# Tuning a minibinder against a Nif11 family protein

The target is a Nif11 family protein from Cyanophyceae.

Target sequence: MATKDRIREQLTILTALCESGNSSEILERSLDKIIAHELAVSQQQATELAEDLQQFEAQHQMSSSDFARRFQAGELGDDVDFVEWNAFYKMWCSVQKRLKILG

Starting binder: NEVEELSREQLVARFEGYKRAAPGMTLEEQAAIAHGFIERVVLLYMDPPLDELEAWIDSASLTIQVALAERFYLSLKRPVEAKRRAERGESQ

A model of the two together, with the target as the first chain:
């Protein structure tokens, strides 16, 4: 079973405990630490992806958002640089959404 | 998405093992490993992965998939090596 599936099962159990009034101070503080850890990890991921994206933007003199629109419209071709750039931009967008959930 | 999640350090180590074995592989064998590696790296940042992103990666030539995996590895290795150097007291 994948690690994500195991985590999802555990969160379902914890949600049920909280809804039934069976939570504790230790559970509450532990969840706070887990969320803070996920925030720190996501912040570091965003910083690292931004560094890669800034290099692409400087090299090609184009913002990542403009690049992604044109690449997905088929305007730029399939160079490995562009496939990599598009992938990193999409990953960066996903991390940004996660930061909004956590913050 | 039933792909096993791996840490950055586990992914770096896996790719290094692959690199040692790669000279004995066909392009098809290399591309299959490269594709699996790319998928796991994407999963670190994006879960679930976008179908469109996976489609773009899948449509790339086998040579591009192999090259893309190495580019992902180099990007992932940077923070792993920085952490290893800090643990040994080798940074600044």
């Amino acid at each position: 079973m994948a690690t994500k599936d195991r985590i999802r099962e555990q969160l379902t159990i914890l949600t049920a405990l909280c809804e039934s009034g069976n939570s504790s101070e230790i559970l509450e503080r532990s969840l706070d630490k887990i969320i803070a850890h996920e925030l720190a990890v996501s912040q570091q991921q965003a910083t690292e992806l931004a560094e890669d994206l800034q290099q692409f933007e400087a090299q090609h003199q184009m913002s990542s958002s403009d690049f992604a629109r044109r690449f997905q419209a088929g305007e730029l071709g399939d160079d490995v640089d562009f496939v990599e750039w598009n992938a990193f931009y999409k990953m960066w967008c996903s991390v940004q959404k996660r930061l909004k959930i956590l913050g | 998405n039933e792909v096993e999640e791996l840490s950055r350090e586990q992914l770096v180590a896996r790719f290094e093992g692959y690199k040692r074995a790669a000279p004995g592989m066909t392009l098809e064998e290399q591309a299959a490993i490269a594709h699996g590696f790319i998928e796991r790296v994407v999963l670190l940042y994006m879960d679930p992965p976008l179908d469109e992103l996976e489609a773009w990666i899948d449509s790339a030539s086998l040579t591009i998939q192999v090259a893309l995996a190495e580019r992902f590895y180099l990007s992932l290795k940077r923070p792993v090596e920085a952490k290893r150097r800090a643990e040994r007291g080798e940074s600044q």

Every complex described here is a computed model, and every binding outcome is a prediction rather than a measurement.

Round 1. Q: On binder helix 4, L68 rests against target V80, V83 and E84, and F72 against target A87 and F88. Do L68K and F72H together compromise binding relative to the starting design? A: Yes, severely, by prediction, so the start remains the running best. The variant has no reliable placement on the target. A charge and a polar ring probably suit this largely nonpolar patch poorly, though their effects cannot be separated.

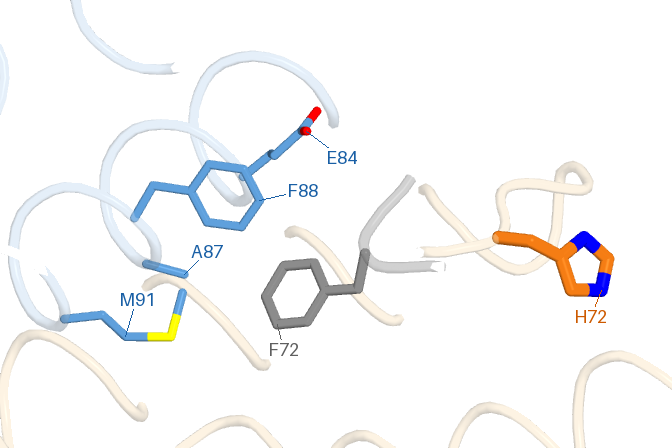
F72H overlaid on the earlier pose near target E84, A87, F88 and M91, with the old side chain gray, the new one orange and target residues blue. Each close-up shows one of several predicted models, with close polar atoms joined by dashes; the text goes by what most predictions agree on, which may be fewer bonds.

Round 2. Q: Binder L44, in helix 2, hydrogen bonds through its backbone to target Q45, while M46, in the following loop, lies against target K90, M91 and S94. Would you keep a variant with L44D and M46D or drop it? A: Drop it; predicted binding suffers badly. No convincing complex forms. Short, charged aspartates likely cannot replace methionine's packing and may unsettle the end of the helix.

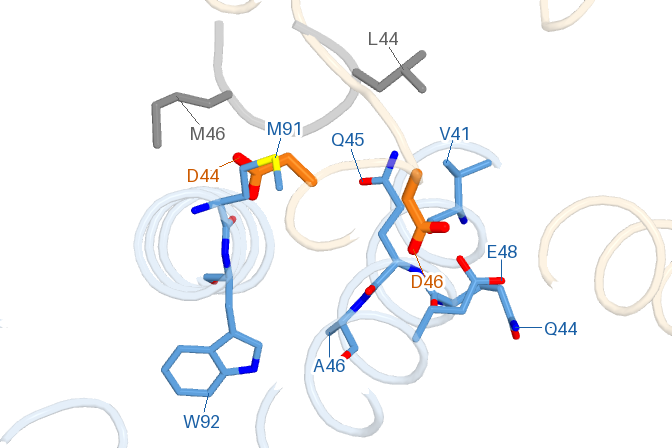
M46D and L44D on the earlier pose, with target residues including Q45, E48 and M91.

Round 3. Q: Binder L50, in helix 3, touches target K90. Binder R71, in helix 4, leans on target V80 and E84 and forms salt bridges with D81 and E84. What would you expect from L50A with R71P? A: Expect much weaker binding, most likely. The model cannot settle on a docked position. Proline removes the positive charge and probably distorts helix 4, while alanine's shorter reach may add to the loss.

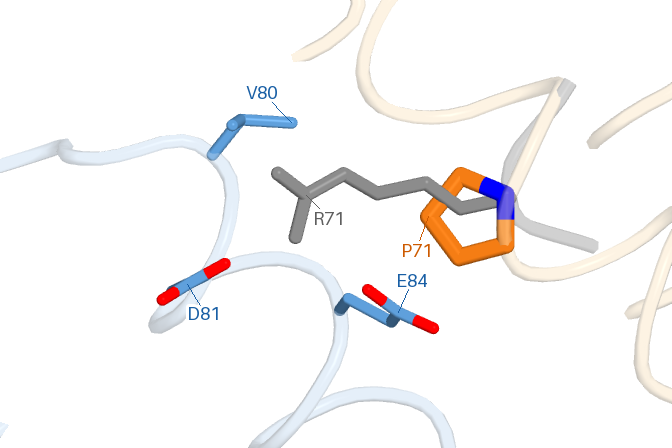
R71P on the earlier pose, beside target V80, D81 and E84.

Round 4. Q: Binder F72 sits against target A87 and F88. One helical turn along, binder S75 also touches target F88 and hydrogen bonds to target D52. Will the target be bound less tightly after F72V and S75E? A: Yes, far less tightly in the prediction. The new contacts are too uncertain to read. Valine plausibly leaves the ring's space unfilled, and glutamate may be repelled by target D52.

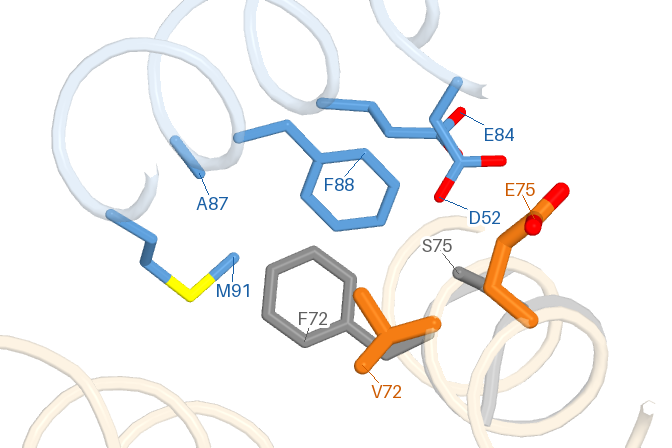
S75E and F72V on the earlier pose, with target D52, E84, A87, F88 and M91.

Round 5. Q: The backbone of binder L44 bonds to target Q45, and binder R78, in helix 4, forms salt bridges with target E51 and D52. Is it true that L44S with R78Y would leave binding unaffected? A: No, computed binding drops sharply. No dependable arrangement emerges. Tyrosine cannot supply a positive charge to this acidic patch, which may explain the drop, but serine could also weaken helix 2.

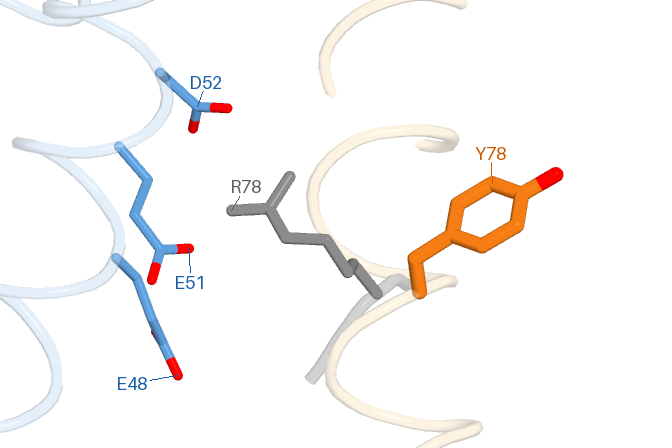
R78Y on the earlier pose, near target E48, E51 and D52.

Round 6. Q: Binder A67, in helix 4, only grazes target V80. Does A67Q compromise binding relative to the running best? A: No, it is a predicted improvement, and A67Q is carried forward. The glutamine also just brushes target V80, and binder L50 loses its packing against target K90. These contacts do not explain the gain.

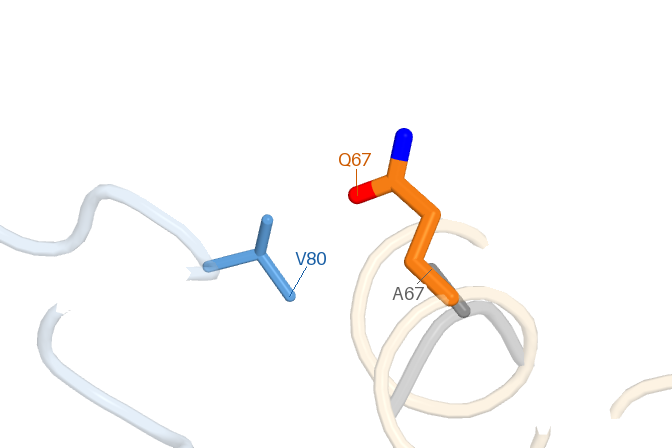
A67Q beside target V80.

Round 7. Q: Binder P48, in the loop after helix 2, lightly touches target K4, while binder F72 covers target A87 and F88. Would you keep or drop a variant with P48Q and F72L? A: Drop it; modelled binding suffers greatly. The binder finds no clear seat. Leucine is hydrophobic but may not substitute for a broad aromatic ring, and losing proline may loosen the loop. Either could be responsible.

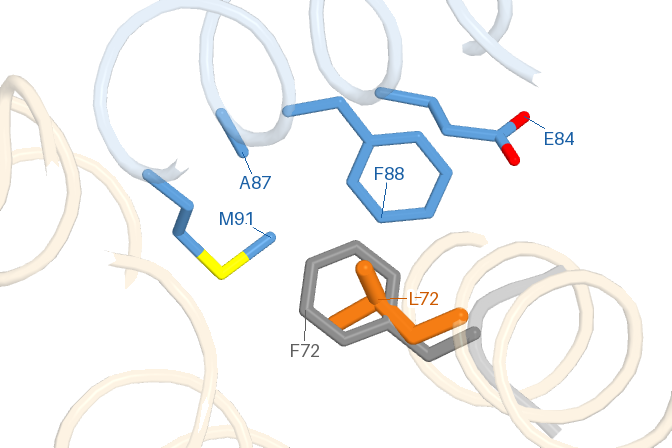
F72L on the earlier pose, with target E84, A87, F88 and M91.

Round 8. Q: Binder I33, in helix 2, makes no lasting contact with the target. What would you expect if I33F were applied? A: Expect roughly unchanged binding, so the running best keeps I33. Phenylalanine makes no lasting contact either. Exchanging one hydrophobic side chain for another seems to be tolerated here, away from the interface.

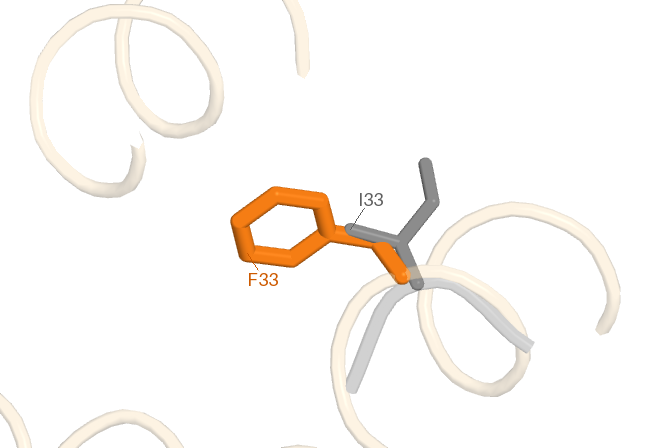
I33F, with no target residue near enough to draw.

Round 9. Q: Binder Q67 sits at the fringe of the interface, just reaching target V80. Will the target be bound less tightly after Q67F? A: Yes, much less tightly, the prediction says. No trustworthy pose is found. Since alanine and glutamine both fit, the rigid, bulky ring may be hard to accommodate, even with a nonpolar target residue nearby.

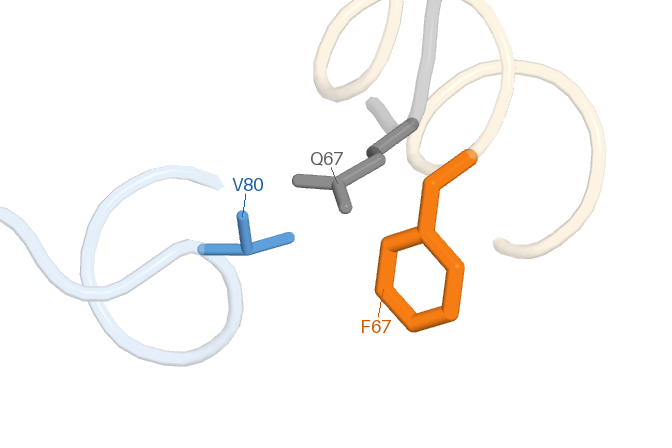
Q67F beside target V80.

Round 10. Q: Binder P79, in helix 4, rests against target E48. Is it true that P79H would leave binding unaffected? A: No, predicted binding rises, and P79H joins A67Q in the running best. Histidine keeps the packing and adds hydrogen bonds to target D52 and the backbone of target E48, although binder Y45 loses its backbone bond to target S94. A hydrogen bond donor likely suits this acidic patch, and replacing proline may also steady the helix.

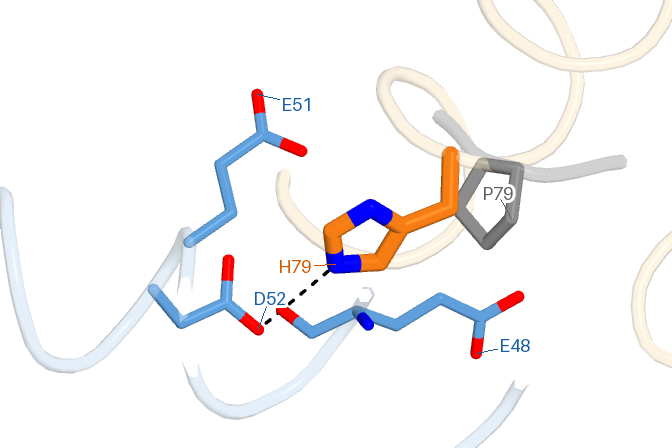
P79H with target E48, E51 and D52.

Round 11. Q: Binder R8, in helix 1, lies against target E48 and forms a salt bridge with it, while binder L50 now only skims target K90. Do R8F and L50V compromise binding relative to the running best? A: Yes, heavily, as computed. Binder F8 scarcely reaches target E48, and binder V50 has no steady partner. Binder Y45 also loses a hydrogen bond to target E48, and binder M46 and F72 lose packing against target K90 and E84, respectively. The missing salt bridge is a plausible cause, but L50V may contribute.

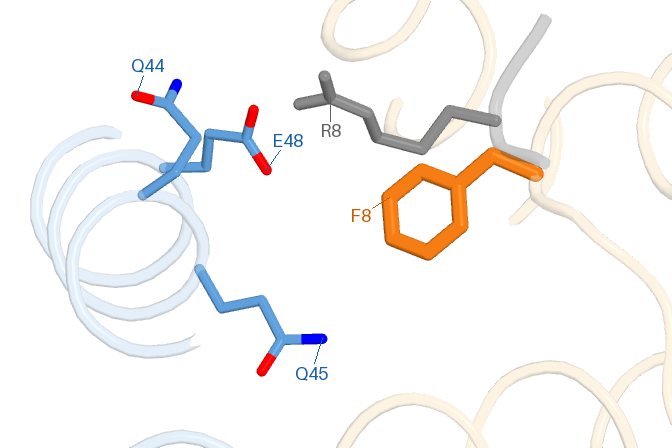
R8F with target Q44, Q45 and E48.

Round 12. Q: Binder L44 meets target Q45 through a backbone hydrogen bond. Would you keep the L44P variant or drop it? A: Drop it; predicted binding falls steeply. The model offers no credible complex. Proline restricts the backbone and lacks an amide hydrogen, so it probably deforms the end of helix 2, where binder Y45 nestles against target Q45, L49, M91 and V95.

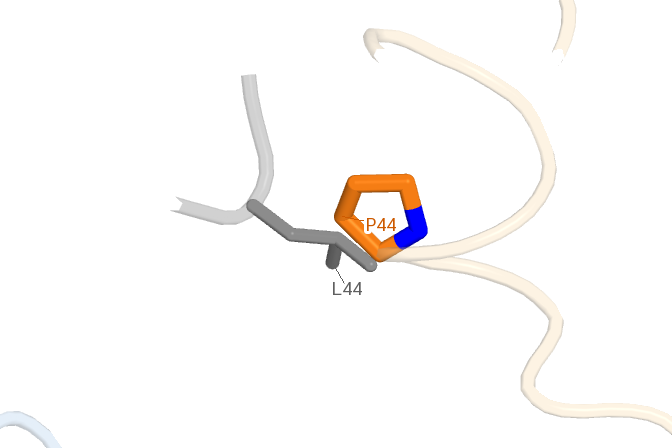
L44P on the earlier pose, with no target residue near enough to draw.

Round 13. Q: Neither binder I33 nor binder A60, in the loop before helix 4, touches the target consistently. What would you expect from I33F with A60L? A: Expect stronger binding, probably; both mutations enter the running best. Binder L60 now packs against target V83, while binder F33 stays out of contact. Binder I64 gains packing with target V80, and binder F72 with target M91, as binder L53 and W56 let go of target A87 and F71. Because I33F alone changed little in round 8, the likely source is leucine extending the hydrophobic interface.

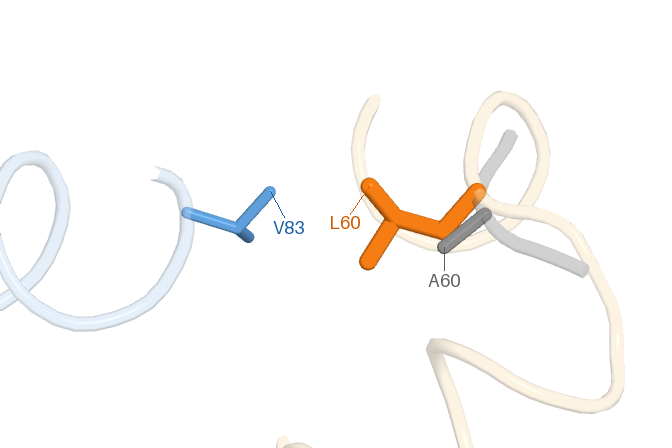
A60L beside target V83.

Round 14. Q: Binder R8 pairs with target E48, and binder R71 with target D81 and E84. Will the target be bound less tightly after R8E and R71H? A: Yes, far less tightly, according to the model. The binder adopts a different pose, with its E8 grazing target I101 and its H71 against target L27 and E28. Reversing one positive charge and largely removing another probably costs the attraction that held it at the original site.

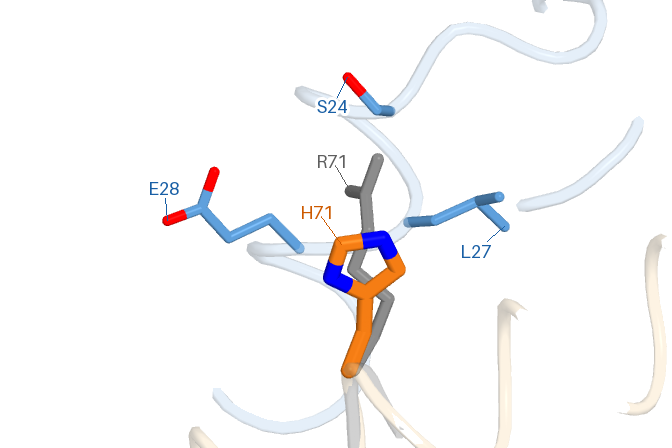
R71H with the old binder overlaid on the new pose, near target S24, L27 and E28.

Round 15. Q: Binder D47, in the loop after helix 2, forms a salt bridge with target K4. Is it true that D47W would leave binding unaffected? A: No, predicted binding drops a long way. The variant cannot be placed with any certainty. The cause could be the lost charge or the difficulty of fitting tryptophan into this loop.

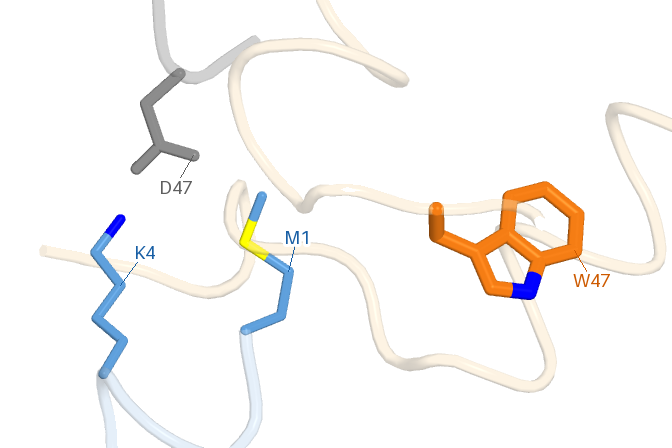
D47W on the earlier pose, near target M1 and K4.

Round 16. Q: Take the same salt bridge between binder D47 and target K4. Does D47N compromise binding relative to the running best? A: No, it roughly matches it in the prediction, and D47 stays. Asparagine, similar in size but neutral, makes only glancing contact with target K4. The salt bridge therefore looks dispensable, which points to bulk or hydrophobicity as tryptophan's problem.

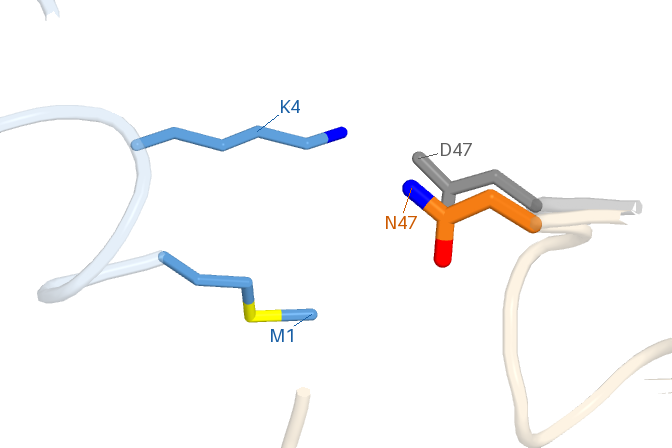
D47N with target M1 and K4.

Round 17. Q: Binder R71 lies along target E84 and forms salt bridges with both it and target D81. Would you keep the R71Y variant or drop it? A: Drop it; computed binding suffers severely. No well-defined complex results. This single mutation shows that position 71 matters in its own right. Tyrosine, like proline and histidine before it, lacks arginine's long, positively charged reach, which the acidic pair probably requires.

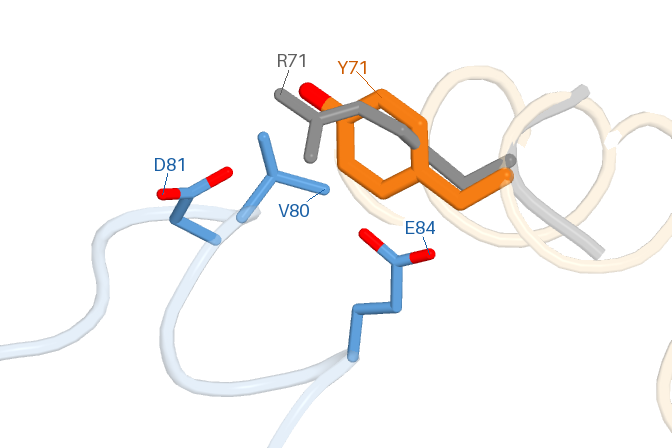
R71Y on the earlier pose, with target V80, D81 and E84.

The best design overall comes from round 13. It carries I33F, A60L, A67Q and P79H, has a confidently modelled interface, and is predicted to bind far better than the start.

Final binder: NEVEELSREQLVARFEGYKRAAPGMTLEEQAAFAHGFIERVVLLYMDPPLDELEAWIDSLSLTIQVQLAERFYLSLKRHVEAKRRAERGESQ

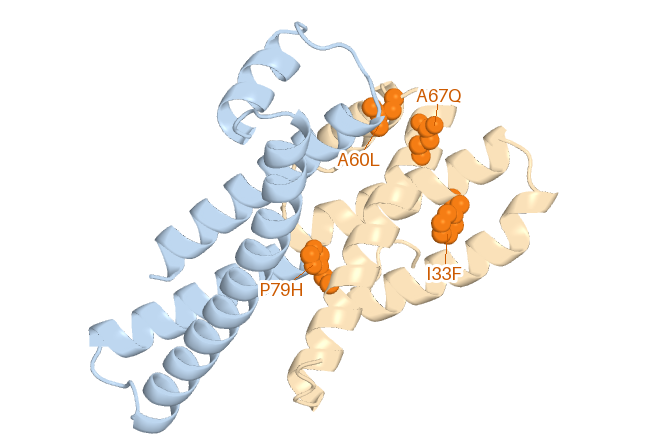
The whole final complex, with the target pale blue, the binder pale orange and side chains that differ from the start as orange spheres.

What does this target want from a binder? The predictions favor a hydrophobic center. Binder F72 covers target A87, F88 and M91, while binder L60, I64 and L68 supply aliphatic side chains around target V80, V83 and E84. Binder V42, Y45 and M46 gather around target M91, and the backbone of binder L44 and Y45 hydrogen bonds to target Q45, S94 and R98.

Around that center, they favor positive charges and hydrogen bond donors facing the target's acidic residues: binder R71 for target D81 and E84, binder R8 for target E48, and binder S75, R78 and H79 for target D52. Glutamine is preferred at binder position 67, for unclear reasons, and either aspartate or asparagine serves at 47.

The predictions argue against proline at binder position 44, bulky aromatic rings at 47 and 67, and replacing R71. Variants that shrink binder F72, put charges into the hydrophobic center or at 75, or remove binder R8 or R78 also fare poorly, though each of those changes appears only alongside another mutation.